The target was an HTH LytTR-type domain-containing protein from Paenibacillus.

Target sequence: MPMPVFDENNEVVEMDTDEIFCIFKDETRRIVVQTESGNYYFPSTIEQIQAIMGKYGFYQIDKNHVINVKQVKAFKRGEVFIDGVHYYVAARRQKGLMDILRRSRNTNV

Starting binder sequence: NEERDEEEDILRRQAKIMLRVMVRRQGGDEELEELLEEVLDVVDFDDLLILFFRLMELGPPDFREIMREFLEEKRRRQ

Predicted starting complex, target first:
Amino acid sequence: MPMPVFDENNEVVEMDTDEIFCIFKDETRRIVVQTESGNYYFPSTIEQIQAIMGKYGFYQIDKNHVINVKQVKAFKRGEVFIDGVHYYVAARRQKGLMDILRRSRNTNV
Amino acid sequence: NEERDEEEDILRRQAKIMLRVMVRRQGGDEELEELLEEVLDVVDFDDLLILFFRLMELGPPDFREIMREFLEEKRRRQ
């Protein structure tokens, strides 16, 4: 799905949600849309992202991060790996993520 | 609190910029741009983001109807 985002020059560009690794609230309280090509920004709260992005295959792994399940390469020992990056999954979120990954992997294998 | 209010004001301005770009990409529809400005004058931040995602999901053919529904709803609540 096409999603408009701000680039580093505050210009609006389109991002395919399938290309997103993670959407998260950083230490400056901005919402970062993290991709292989770099970081982009979305003008919302993290709660708004959490409420909306689930229907597009995203999963909340802690209070400030939502990951794209389609991009997950591995999940082990409480960590999710997406290409060259990894994210720690809050303990209470790990079981739900494992269940989702098992379902999606079974349909693809 | 004062920091939260300033942060929300920044996000609100940025979301409005993004919505204006989305509508302007439809090209040559001055009536639609004017309708968007009417909507932006009356919606709060939560409604602004609901409008934004609804426009993304349904796409340009439905923009006018979606925006009129928002405007009508907000005027009813006054």
């Amino acid at each position: 799905m096409p999603m408009p985002v701000f680039d580093e020059n505050n210009e609006v560009v389109e991002m395919d949600t399938d290309e997103i690794f993670c959407i998260f609230k950083d230490e400056t309280r901005r919402i970062v849309v993290q991709t292989e090509s770099g970081n982009y920004y979305f003008p919302s709260t993290i709660e708004q992202i959490q409420a909306i992005m689930g229907k597009y295959g995203f999963y909340q792994i802690d209070k400030n991060h939502v990951i794209n399940v389609k991009q997950v390469k591995a999940f082990k020992r409480g960590e999710v790996f997406i290409d060259g990056v990894h994210y720690y999954v809050a303990a209470r979120r790990q079981k739900g993520l494992m269940d989702i990954l098992r379902r999606s992997r079974n349909t693809n294998v | 609190n004062e920091e939260r209010d300033e942060e929300e004001d920044i996000l609100r301005r940025q979301a409005k910029i993004m919505l204006r770009v989305m509508v302007r990409r439809q090209g040559g529809d001055e009536e639609l741009e004017e309708l968007l400005e009417e909507v932006l004058d009356v919606v709060d931040f939560d409604d602004l983001l609901i409008l934004f995602f609804r426009l993304m999901e349904l796409g340009p053919p439905d923009f006018r109807e979606i925006m009129r529904e928002f405007l009508e709803e907000k005027r009813r609540r006054q």

All structures and binding effects described here were computed, and no binder was made or measured.

## Trial 1: Q14N/E57F

In the binder's first helix, Gln14 lay against target Phe6 and Pro43. In its third, Glu57 formed a salt bridge with target Lys55 and a hydrogen bond with Tyr56. Due to Q14N/E57F, the predicted interaction was undermined, and the starting design remained the baseline. Asn14 kept the same partners, whereas Phe57 met target Met1, Ile52 and Tyr56. These nonpolar contacts may not have repaid the lost polar bonds.

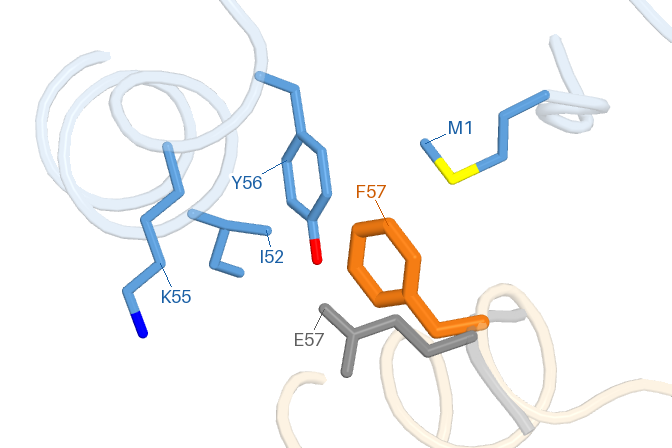
E57F is shown with target Met1, Ile52, Lys55 and Tyr56, with the old side chain gray, the new one orange and target residues blue. In every panel, a dashed line is a polar contact in that particular model; only those that persist from model to model count as bonds in the text.

## Trial 2: I17T/L49Y

Binder Ile17 (first helix) touched target Phe6, and Leu49 (third helix) touched Ser44 and Gln48. Incorporating I17T/L49Y was predicted to alter affinity little, and the baseline stood. Tyr49 added a hydrogen bond to the target Pro43 backbone, but Thr17 left Phe6 and binder Glu7 lost its salt bridge to target Arg29. Gains and losses may have canceled.

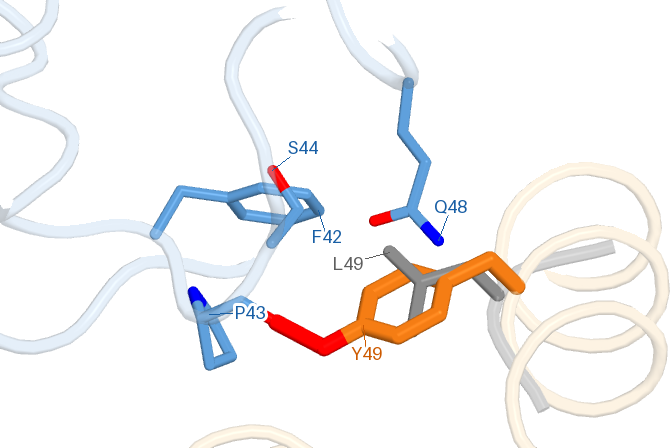
L49Y is shown with target Phe42, Pro43, Ser44 and Gln48.

## Trial 3: R25K

Binder Arg25, in the first helix, donated a hydrogen bond to the target Val12 backbone. R25K left the modelled binder about as potent as the baseline and was not retained. Lysine, also long and positively charged, preserved that bond, while binder Gln26 gained one to target Glu14.

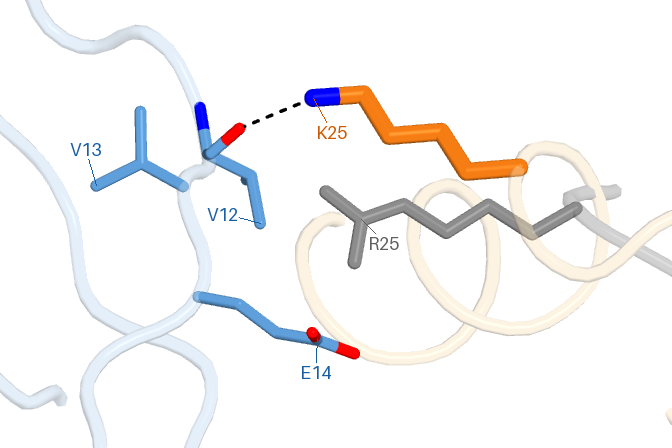
R25K is shown with target Val12, Val13 and Glu14.

## Trial 4: L49V

Binder Leu49 rested against target Ser44 and Gln48. L49V seemed to enhance predicted affinity and became the baseline. Val49 touched only Gln48, so added contact did not explain the gain. The shorter side chain may have let the helix settle more comfortably.

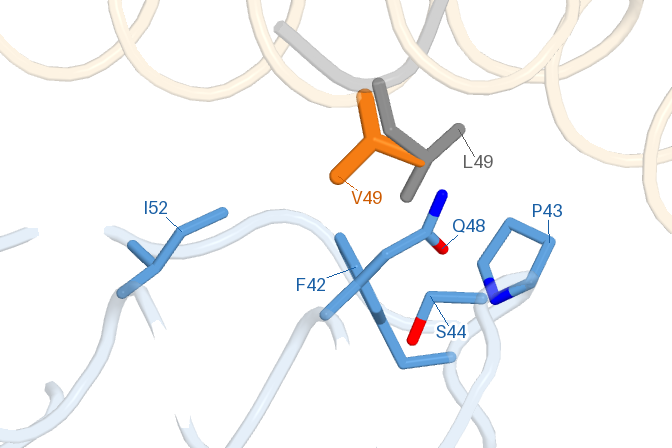
L49V is shown with target Phe42, Pro43, Ser44, Gln48 and Ile52.

## Trial 5: L11S/F45M/F52Y

Binder Leu11 (first helix) covered target Pro43 and Ser44. In the third helix, Phe45 met target Ser44 and Gln48, and Phe52 met Pro4 and Phe42. Due to these mutations, the modelled interaction was severely undermined, and they were discarded. Ser11 and Met45 only grazed the target, and Tyr52 exchanged Pro4 for Pro43. Thinner hydrophobic packing or a hydroxyl in nonpolar surroundings could have been responsible.

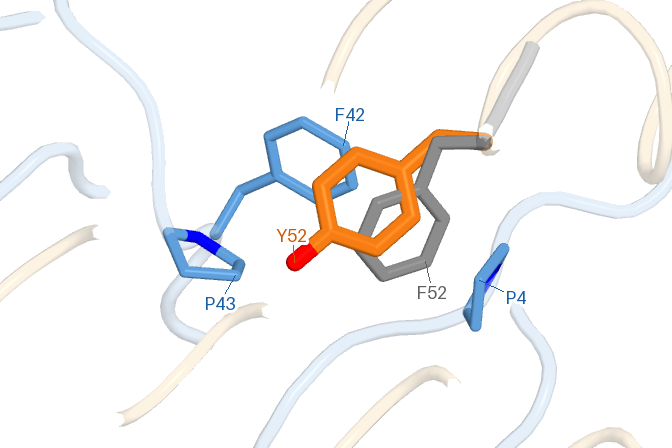
F52Y is shown with target Pro4, Phe42 and Pro43.

## Trial 6: L11I/I17T/F45H

Binder Leu11 contacted target Pro43 and Ser44, Ile17 contacted Phe6, and Phe45 contacted Ser44 and Gln48. Incorporating L11I/I17T/F45H left expected affinity about level, so the baseline was kept. Ile11 and Thr17 retained their partners, and His45 gave up Ser44 but hydrogen-bonded to Gln48. Similarly sized replacements apparently sufficed here, even polar ones at 17 and 45.

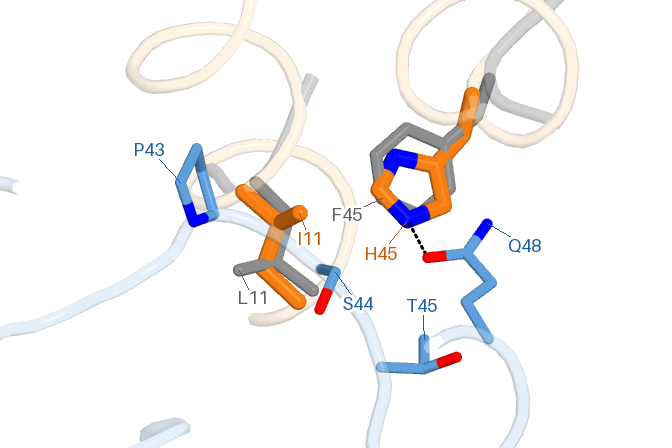
F45H and L11I are shown with target Pro43, Ser44, Thr45 and Gln48.

## Trial 7: L11Y/Q14I

Binder Leu11 and Gln14 both bordered target Pro43, also reaching Ser44 and Phe6, respectively. L11Y/Q14I rendered the binder far less potent in the prediction and was dropped. The complex could not be modelled reliably, leaving the cause uncertain. A bulky ring and a β-branched side chain may have crowded the target loop.

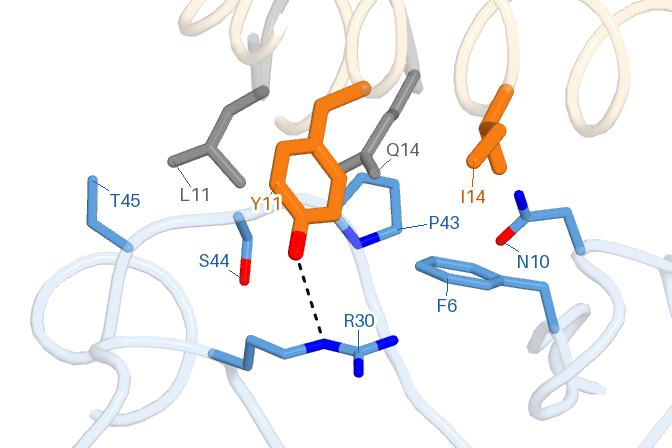
L11Y and Q14I are shown with target Phe6, Asn10, Arg30, Pro43, Ser44 and Thr45.

## Trial 8: L11Y/V49I

Binder Leu11 sat against target Pro43 and Ser44, and Val49 against Gln48. L11Y/V49I seemed to diminish computed affinity and was not adopted. Tyr11 kept its partners and hydrogen-bonded to the target Arg29 backbone, while Ile49 additionally reached Ser44. The extra contacts did not account for the decline, though added bulk at either site might have.

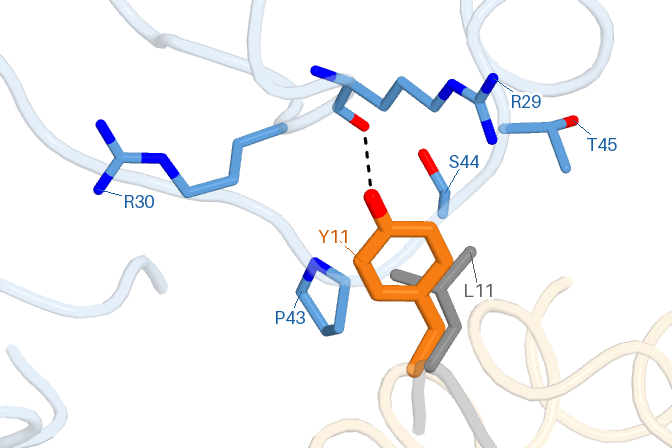
L11Y is shown with target Arg29, Arg30, Pro43, Ser44 and Thr45.

## Trial 9: Q14M/V49Y/E57I

Binder Gln14 touched target Phe6 and Pro43, Val49 touched Gln48, and Glu57 bonded to Lys55 and Tyr56. Due to Q14M/V49Y/E57I, the predicted interaction was weakened, and the baseline held. Met14 and Tyr49 kept the same neighbors. Ile57 still touched Tyr56 but could form neither polar bond, and binder Asp46 lost its hydrogen bond to target Gln48. As in trial 1, removing the carboxylate was a plausible but unisolated cause.

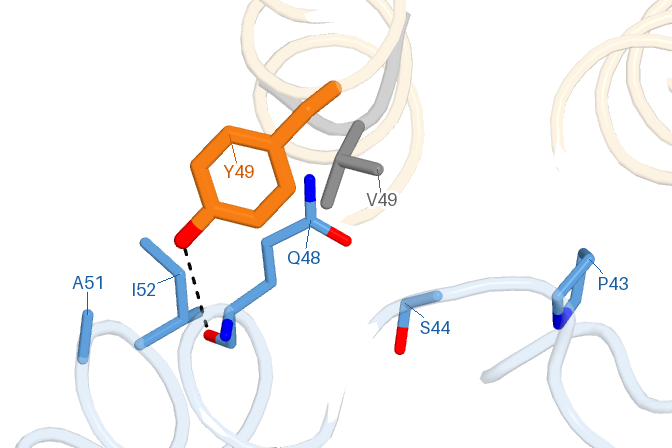
V49Y is shown with target Pro43, Ser44, Gln48, Ala51 and Ile52.

## Trial 10: V21Y

Binder Val21, in the first helix, leaned on Val12 in a target strand. Incorporating V21Y was predicted to reduce affinity, and it was set aside. Tyr21 gained no partners, and binder Arg25 lost its hydrogen bond to the Val12 backbone. The ring may have interfered with the arginine one helical turn away.

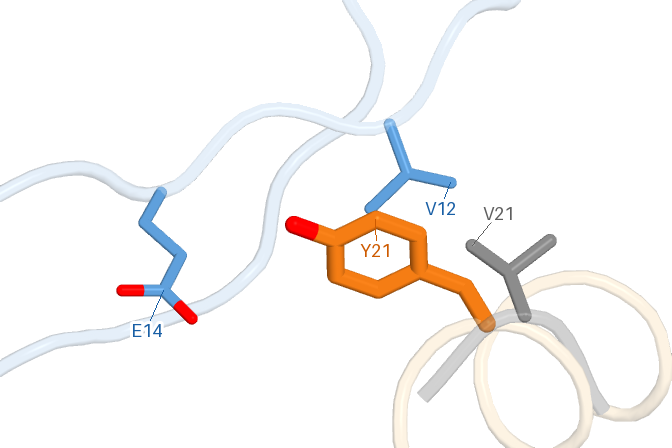
V21Y is shown with target Val12 and Glu14.

## Trial 11: A15V

Binder Ala15, in the first helix, faced target Pro43. A15V made the modelled binder less potent than the baseline and was rejected. Val15 still touched only Pro43, while binder Phe45 lost target Ser44. The space probably suited a methyl group better than a branched side chain.

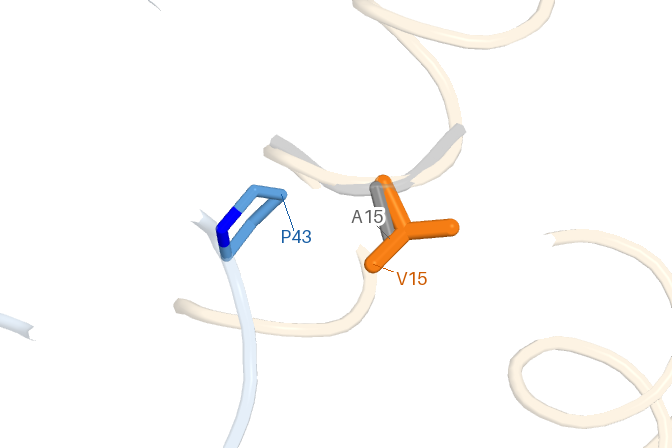
A15V is shown with target Pro43.

## Trial 12: Q14K/M18L

Binder Gln14 adjoined target Phe6 and Pro43, and Met18, one turn along, lay among Pro4, Val5, Phe6, Val12, Phe42 and Pro43. Q14K/M18L seemed to enhance predicted affinity and joined L49V in the baseline. Both replacements kept their partners. Binder Phe52 and Phe53 gained target Met3, although binder Met56 lost Pro4. The less flexible leucine may have filled this hydrophobic site more snugly, but its contribution could not be separated from lysine's.

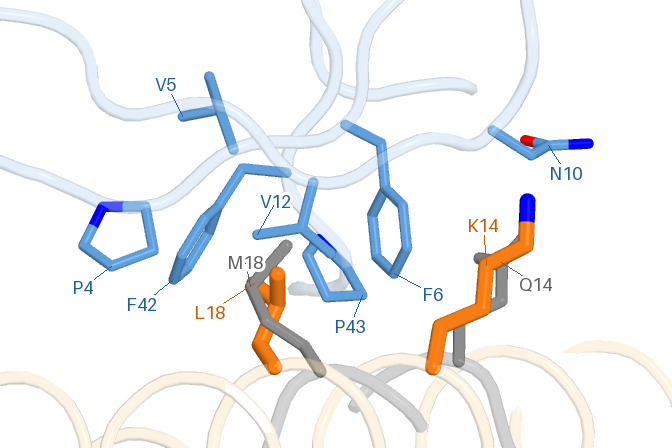
M18L and Q14K are shown with target Pro4, Val5, Phe6, Asn10, Val12, Phe42 and Pro43.

## Trial 13: L11Y/I17Y/L18I

Binder Leu11 met target Pro43, Ile17 met Phe6, and Leu18 occupied the hydrophobic site. Due to L11Y/I17Y/L18I, the computed interaction was greatly undermined, and the baseline remained. Tyr11 traded Pro43 for the target Arg29 backbone, Tyr17 added Val12, and Ile18 lost Val5 and Val12. Branching nearer the backbone may have left the site underfilled, though either tyrosine could have contributed.

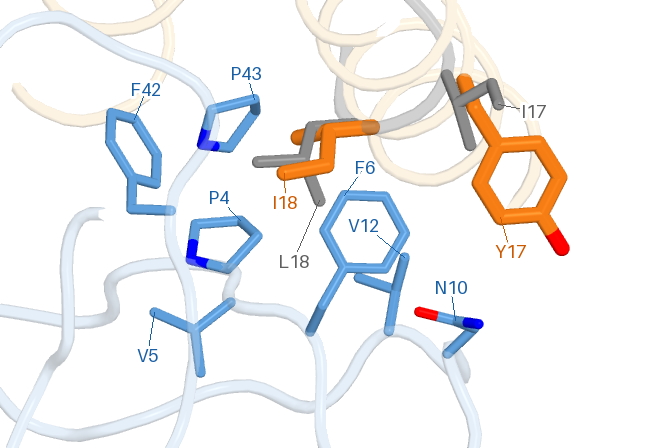
L18I and I17Y are shown with target Pro4, Val5, Phe6, Asn10, Val12, Phe42 and Pro43.

## Trial 14: L18Q

Binder Leu18 bridged target Pro4, Val5, Phe6 and Val12 to Phe42 and Pro43. Incorporating L18Q was predicted to reduce affinity sharply, and leucine was kept. Gln18 retained only Phe6 and Pro43 and hydrogen-bonded to target Asn10. The pose shifted, separating binder Leu11 from Pro43, and Lys14 and Ile17 from Phe6. A polar amide was presumably a poor anchor in this nonpolar site.

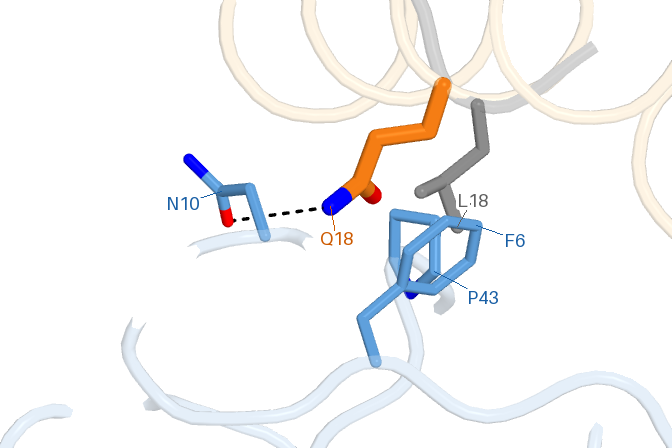
L18Q is shown with target Phe6, Asn10 and Pro43, with the old binder superimposed on the new pose.

## Trial 15: I17T/D29S

Binder Ile17 touched target Phe6, whereas Asp29, in a binder loop, had no persistent partner on the target. I17T/D29S left predicted potency roughly equal to the baseline's and was not carried forward. Thr17 still reached Phe6, and Ser29 remained unengaged. Threonine's β-branched shape probably mimicked isoleucine adequately.

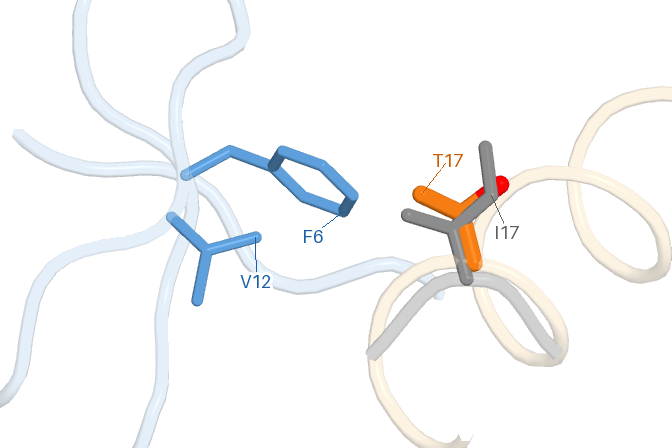
I17T is shown with target Phe6 and Val12.

## Trial 16: R4E/V21Y/R25K

Binder Arg4, early in the first helix, made no lasting target contact. Val21 touched target Val12, and Arg25 bonded to that residue's backbone. R4E/V21Y/R25K seemed to enhance modelled affinity and became the baseline. Glu4 stayed clear of the target. Tyr21 spanned target Pro4, Val12 and Glu14 and hydrogen-bonded to Glu14, with which Lys25 formed a salt bridge. Since neither V21Y nor R25K had helped alone, they may have cooperated, although R4E or the intervening Q14K/M18L could also have mattered.

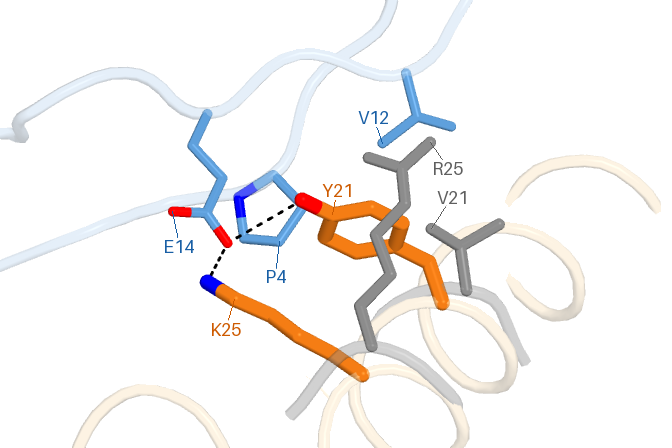
V21Y and R25K are shown with target Pro4, Val12 and Glu14.

## Trial 17: L11F/I17F/L18V

Binder Leu11 rested on target Pro43, Ile17 on Phe6, and Leu18 in the hydrophobic site between them. Due to L11F/I17F/L18V, the predicted interaction was heavily undermined, and the baseline stayed. No dependable binding arrangement emerged, so contacts offered no explanation. Shortening the anchor while enlarging its neighbors may have prevented close approach.

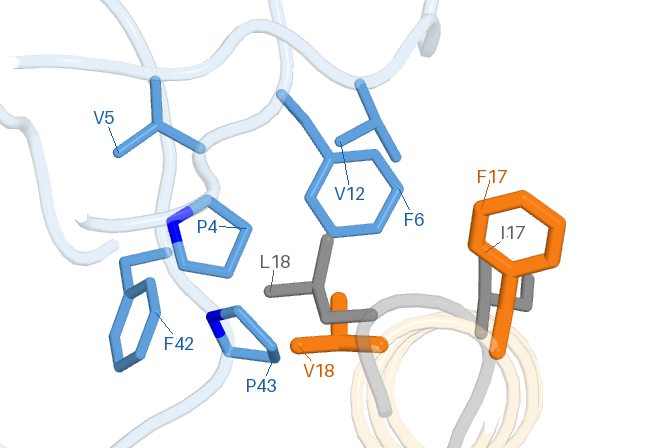
L18V and I17F are shown with target Pro4, Val5, Phe6, Val12, Phe42 and Pro43.

## Final design and target preferences

The best design came from trial 16 and carried R4E/Q14K/M18L/V21Y/R25K/L49V. It was predicted to bind far better than the starting design, with a confidently modelled interface.

Final binder sequence: NEEEDEEEDILRRKAKILLRYMVRKQGGDEELEELLEEVLDVVDFDDLVILFFRLMELGPPDFREIMREFLEEKRRRQ

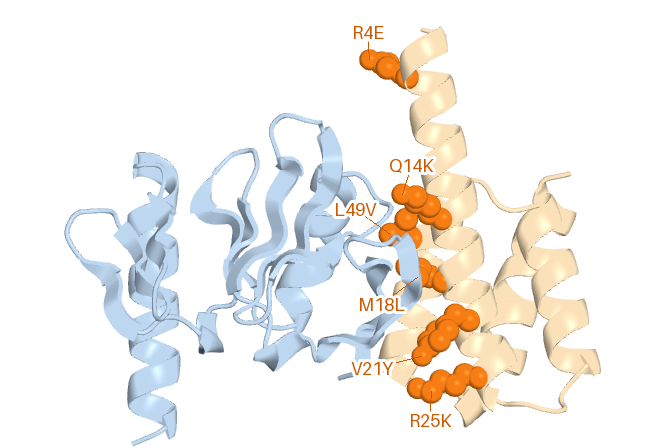
The final complex is shown with the target pale blue, the binder pale orange and side chains differing from the start as orange spheres.

The predictions favored a hydrophobic center, with binder Leu18 filling the site around target Pro4, Phe6 and Phe42. Binder Phe52, Phe53 and Met56 extended this packing toward target Met3. Beside target Pro43, aliphatic Leu11 or Ile11 and a small Ala15 were suitable, while compact Val49 was preferred near target Gln48. Binder position 17 tolerated threonine.

Around this center, the favored design paired binder Tyr21 and Lys25 with target Glu14, Lys14 with Asn10, Glu7 with Arg29, Asp46 with Gln48, and Glu57 with Lys55 and Tyr56.

The predictions argued against glutamine at binder position 18, valine at 15, and Tyr21 introduced alone beside Arg25. They also disfavored aromatics at 11 or 17, β-branched residues at 18 and nonpolar replacements for Glu57, although these were examined only alongside other mutations.